The target was the UPF0225 protein CYQ88_06600 from Piscirickettsiaceae.

Target sequence: MSKLCPCGSKKTYSNCCEPFHLGQATAQTAEALMRSRYSAYVLENETYLLKTWAKTTRPGQIPFEKGLVWTKLRVIKTQKGQATDTEGKVWFKAYYQQADQKGVMSEKSFFIRDEQSQWVYVNGEVR

Starting nanobody, numbered sequentially along the chain: ELQLVESGGGLVQAGGSLTVSCAASGRTSSIERQGWSRQAPGKERELVAVIRGDGSTNYADTVKGRFTISRDNAKNTLYLQMNSLKPEDTAMYYCAARYVGFSGDWYWGQGTQVTVSG

All structures and binding effects described here were predicted from modelled interfaces, and none was measured.

The first variant combined V100L and G101L in the binder's CDR3 and ranked worse than the starting sequence, which remained the parent sequence. V100 had rested against target L68, W70 and Y96, while G101 only grazed target W70, M105 and E107. The variant could not be placed reliably. Added bulk or lost glycine flexibility may have disturbed the loop, but the two mutations were not separated.

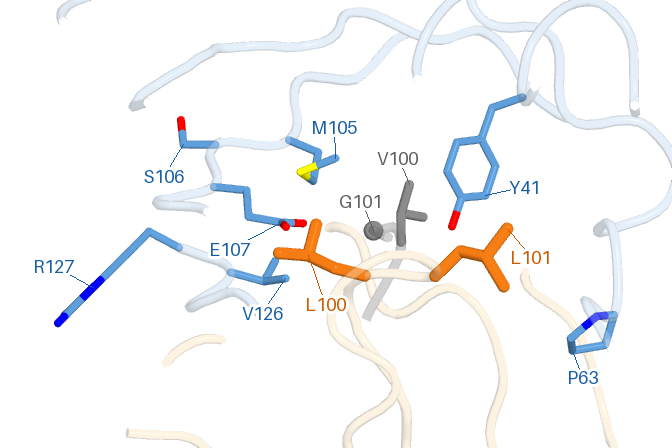
V100L and G101L are overlaid on the parent's pose near target Y41, P63, M105, E107 and V126, with old side chains gray, new ones orange and target residues blue. Dashes in these pictures mark polar contacts in a single prediction; the description keeps to bonds found in a majority of the models.

S103N, also in CDR3, was predicted to destabilize the complex and was dropped. The small serine had sat against G124 in a target strand. No dependable binding geometry emerged with asparagine, so the contacts left the cause unresolved.

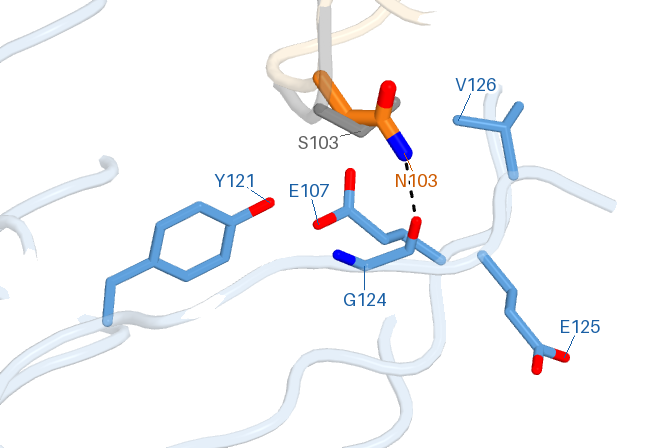
S103N is shown with target E107, Y121, G124, E125 and V126.

Pairing R33W in CDR1 with G53T in CDR2 gave a worse ranking, and neither was kept. R33 had formed a salt bridge with target E65, which binder G53 only brushed. Tryptophan cannot supply that positive charge, but with two mutations and an uncertain placement, the result could not be assigned to the missing bridge.

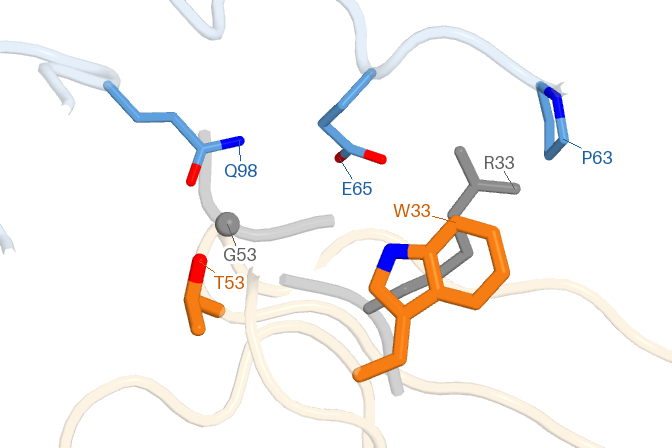
R33W and G53T are shown with target P63, E65 and Q98.

The CDR1 charge reversal R27D ranked worse and was discarded. R27 had lain along target R127 and hydrogen bonded to the backbone of target V126 and R127. The variant had no trustworthy pose, but a short, negative aspartate plausibly could not replace arginine's reach and hydrogen bond donors at the target's C-terminus.

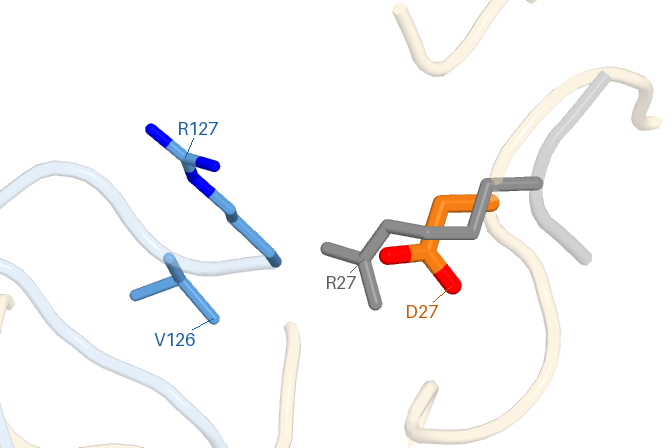
R27D is shown beside target V126 and R127.

F102L in CDR3 was predicted to destabilize the complex, so phenylalanine stayed. F102 had nestled among target Y38, Y41, W70, F92, A94 and M105, with its backbone hydrogen bonded to target Y41 and E107. The leucine variant's position was uncertain. Leucine is hydrophobic too, but this aromatic pocket probably suited a larger, flat ring.

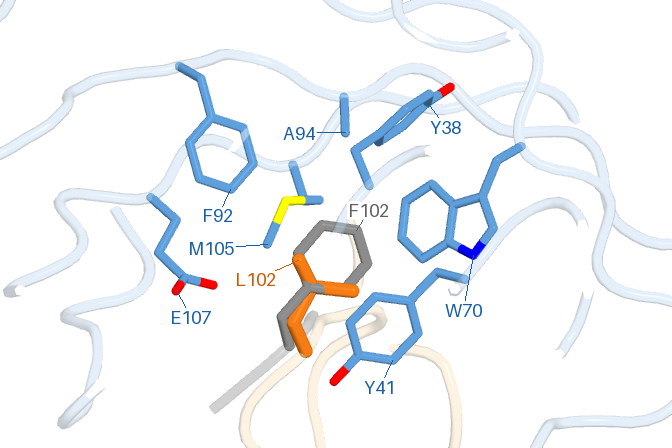
F102L is shown among target Y38, Y41, W70, F92, A94, M105 and E107.

G104L in CDR3 ranked better and became part of the parent sequence. Glycine had made no persistent contact, whereas leucine lay against target W53, P59 and P63. Tryptophan and proline rings offer nonpolar surfaces, and covering them likely explained the gain. Elsewhere, binder E32 settled against target E65, and binder R98 gained a salt bridge to the same glutamate.

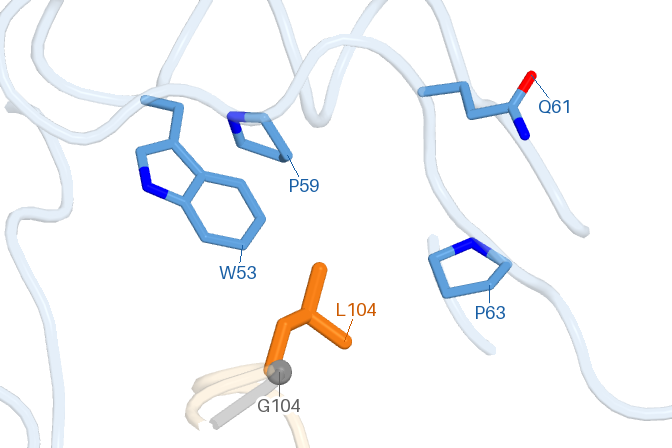
G104L is shown with target W53, P59, Q61 and P63.

On this new parent sequence, R33Q in CDR1 left the ranking about the same and was not adopted. The salt bridge to target E65 disappeared, and glutamine found no lasting contact. That bridge thus seemed dispensable here, perhaps because binder R98 now also paired with E65.

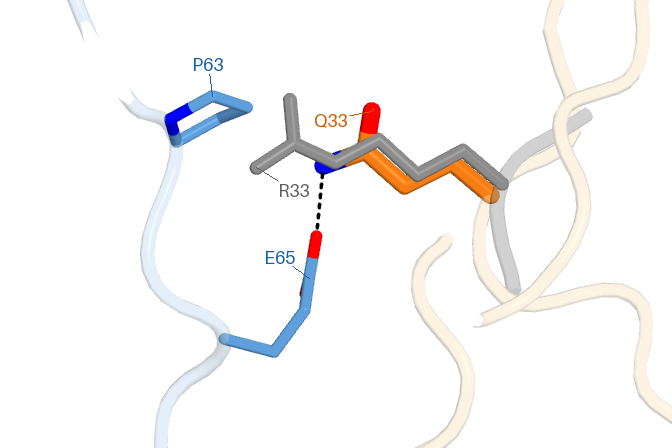
R33Q is shown near target P63 and E65.

The CDR3 mutation F102E ranked far worse and was rejected. The phenyl ring had been surrounded by target Y38, Y41, W70, F92 and M105, and the glutamate variant had no reliable placement. Burying a carboxylate in this largely nonpolar pocket, near target E107, would probably be costly, consistent with a heavier penalty than leucine had incurred.

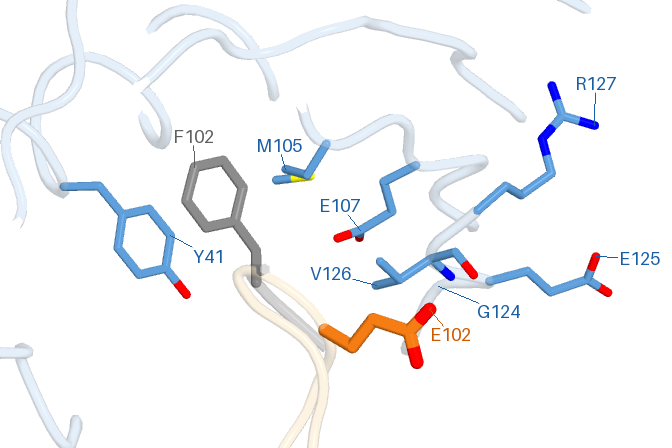
F102E is overlaid on the parent's pose near target Y41, M105, E107 and G124 through R127.

G53A in CDR2 made little difference to predicted stability, and the parent sequence was retained. Alanine, like glycine, only skimmed target Q98, so a methyl group apparently added little useful surface. The salt bridge from binder R98 to target E65 was lost without an evident cost.

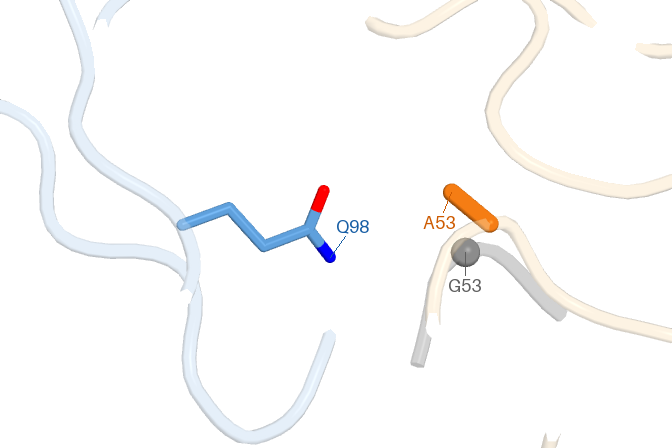
G53A is shown beside target Q98.

E32A in CDR1 was predicted to stabilize the complex and was carried forward. E32 had touched target E65, bringing negative charges close together. Alanine kept the contact without the charge, which suggested that relief of repulsion drove the improvement. Binder R98 also gained contact with target P63.

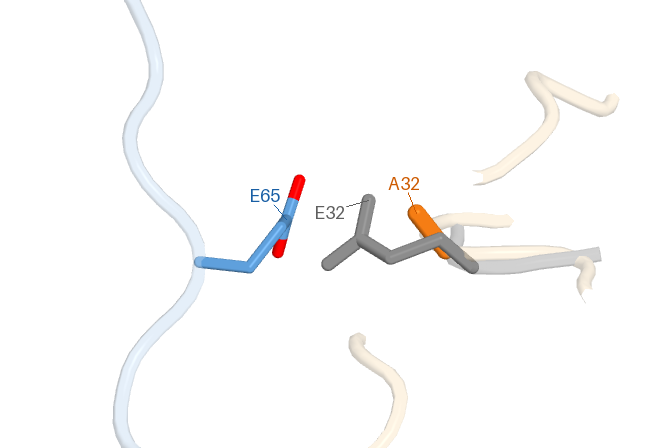
E32A is shown beside target E65.

Together, V100I and G101S in CDR3 ranked about level with the parent sequence and were not kept. Isoleucine met target L68, W70 and Y96, just as valine had. Serine remained marginal, brushing target M105, E107 and V126 where glycine had brushed W70, M105 and E107. The loop appeared to tolerate these modest enlargements, unlike the earlier pair of leucines.

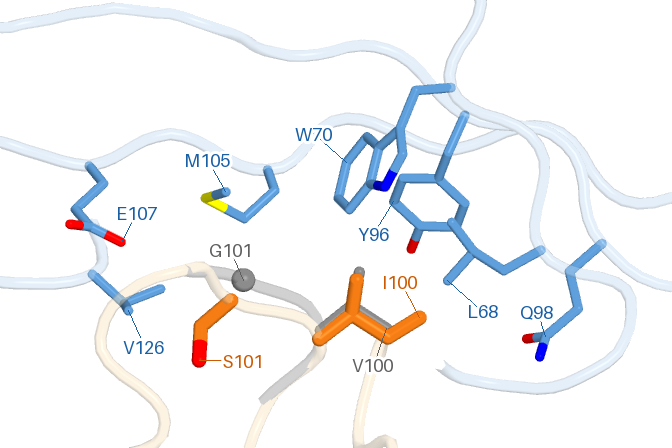
V100I and G101S are shown with target L68, W70, Y96, Q98, M105, E107 and V126.

With F102Y in CDR3, the ranking was essentially unchanged, and phenylalanine was retained. Tyrosine preserved the contacts with target Y38, Y41, W70, F92 and M105 and the backbone hydrogen bond to target E107. The bond to target Y41 was lost, as was the contact between binder R98 and target P63. Set beside leucine and glutamate, this result pointed to the aromatic ring as the important feature, with no net benefit from a hydroxyl.

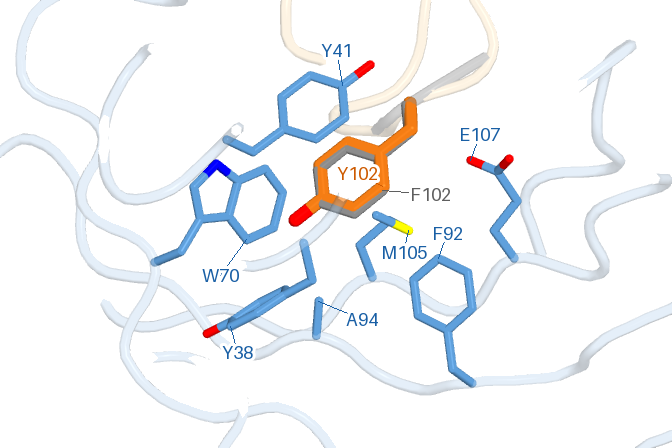
F102Y is shown among target Y38, Y41, W70, F92, A94, M105 and E107.

A variant carrying S30Y in CDR1 and Y99F in CDR3 ranked worse and was set aside. S30 had hydrogen bonded to target Y96, whereas the bulkier Y30 simply leaned on it. Y99 had rested on target V126, which F99 scarcely reached. Either the lost hydrogen bond or the looser contact could have been responsible.

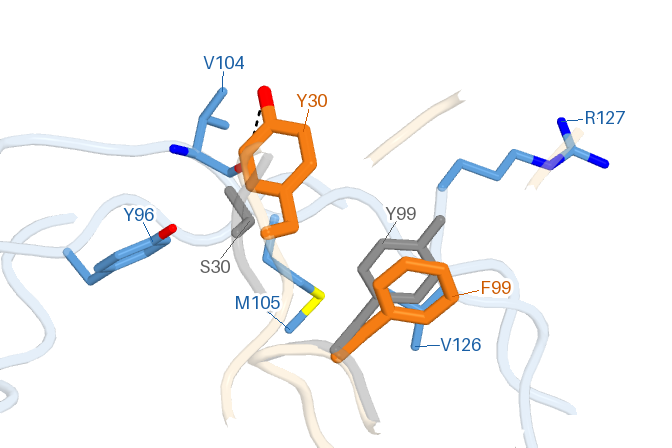
S30Y and Y99F are shown with target Y96, V104, M105, V126 and R127.

G53L in CDR2 and S103N in CDR3 were together predicted to stabilize the complex, and both entered the parent sequence. G53 had lacked a consistent contact, while leucine reached target L68 and Q98. N103 kept serine's hydrogen bonds, from its own backbone to target E107 and to the backbone of target G124, but no longer sat snugly against G124. Binder F102 lost its contact with target M105 and its backbone hydrogen bonds to target Y41 and E107. New nonpolar contact at position 53 may have outweighed these losses. However, G53L was never tried alone, and S103N had ranked worse in a different background, so the credit belonged to the pair.

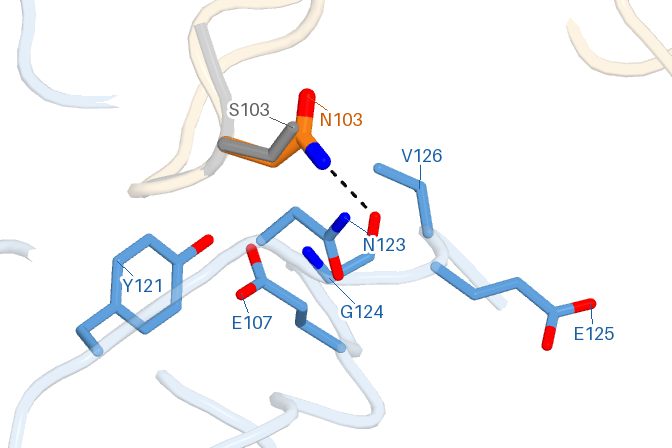
S103N is shown with target E107, Y121 and N123 through V126.

A32N in CDR1 combined with V100M in CDR3 ranked far worse, and the parent sequence stood. N32 hydrogen bonded to target E65, which alanine had simply touched, and M100 met target L68, W70 and Y96 as valine had. Binder F102 regained target M105. However, binder S30 lost its hydrogen bonds to target Y96 and the backbone of target V104, and binder R33 no longer lay against E65. The larger side chains may have displaced CDR1, though the contacts did not fully explain the size of the drop or show which mutation caused it.

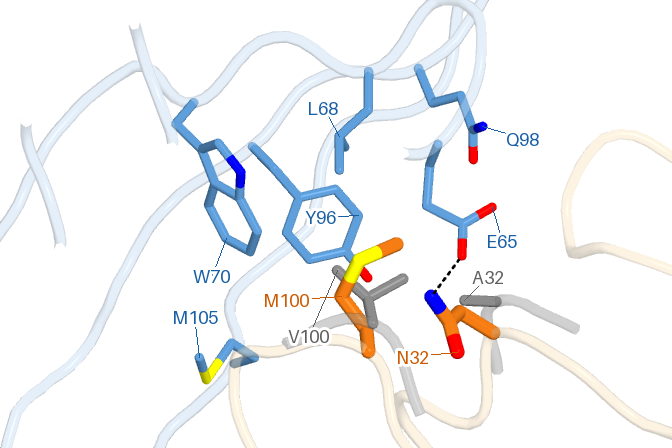
A32N and V100M are shown with target E65, L68, W70, Y96, Q98 and M105.

V100I alone, in CDR3, was predicted to be roughly neutral and was not adopted. Isoleucine kept contact with target W70 and Y96 but lost L68. Binder F102 recovered target M105 and its backbone hydrogen bonds to target Y41 and E107, while binder S30 lost its bond to the backbone of target V104. These gains and losses may have cancelled out.

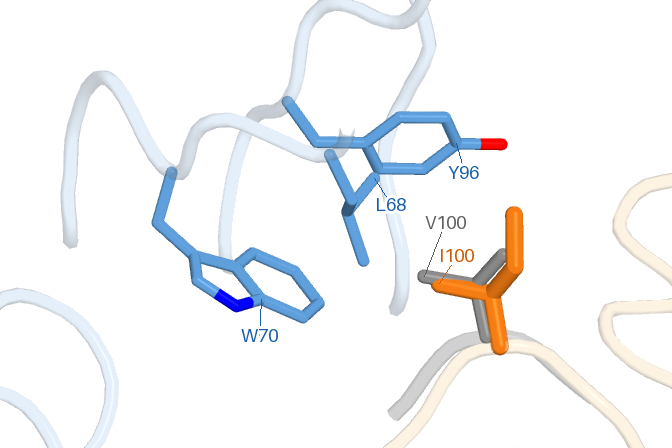
V100I is shown with target L68, W70 and Y96.

The best design overall carried E32A, G53L, S103N and G104L. It ranked far better than the start, and its interface was predicted with moderate confidence.

Final sequence: ELQLVESGGGLVQAGGSLTVSCAASGRTSSIARQGWSRQAPGKERELVAVIRLDGSTNYADTVKGRFTISRDNAKNTLYLQMNSLKPEDTAMYYCAARYVGFNLDWYWGQGTQVTVSG

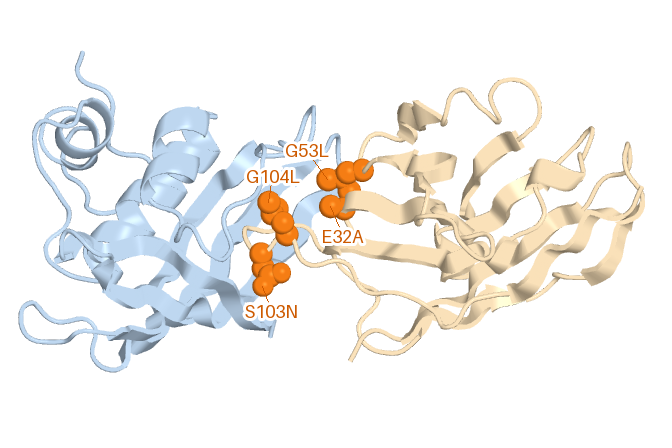
The whole final complex is shown with the target pale blue, the binder pale orange and the side chains that differ from the start as orange spheres.

Against this target, the predictions favored an interface built around nonpolar CDR3 side chains. Binder position 102 needed an aromatic ring, phenylalanine or tyrosine, for the pocket formed by target Y38, Y41, W70 and F92. Leucine at 104 suited target W53, P59 and P63, and valine or isoleucine at 100 suited target W70 and Y96, with a small residue at 101. In CDR2, leucine at 53 against target L68 and Q98 was favored in combination with binder N103, which hydrogen bonded to target E107 and G124.

Around that core, the predictions favored a small, uncharged residue at binder position 32 beside target E65. Binder R33 and R98 supplied opposite charge there, although R33 could give way to glutamine. The best design also kept binder R27 at the target's C-terminus, S30 as a small hydrogen bonding partner for target Y96 and V104, and Y99 against target V126. The predictions argued against acidic residues at binder positions 27, 32 and especially 102, against an aliphatic replacement for the ring at 102, and against S103N alone in the starting sequence. They also disfavored the pairs V100L with G101L, R33W with G53T, S30Y with Y99F and, most strongly, A32N with V100M.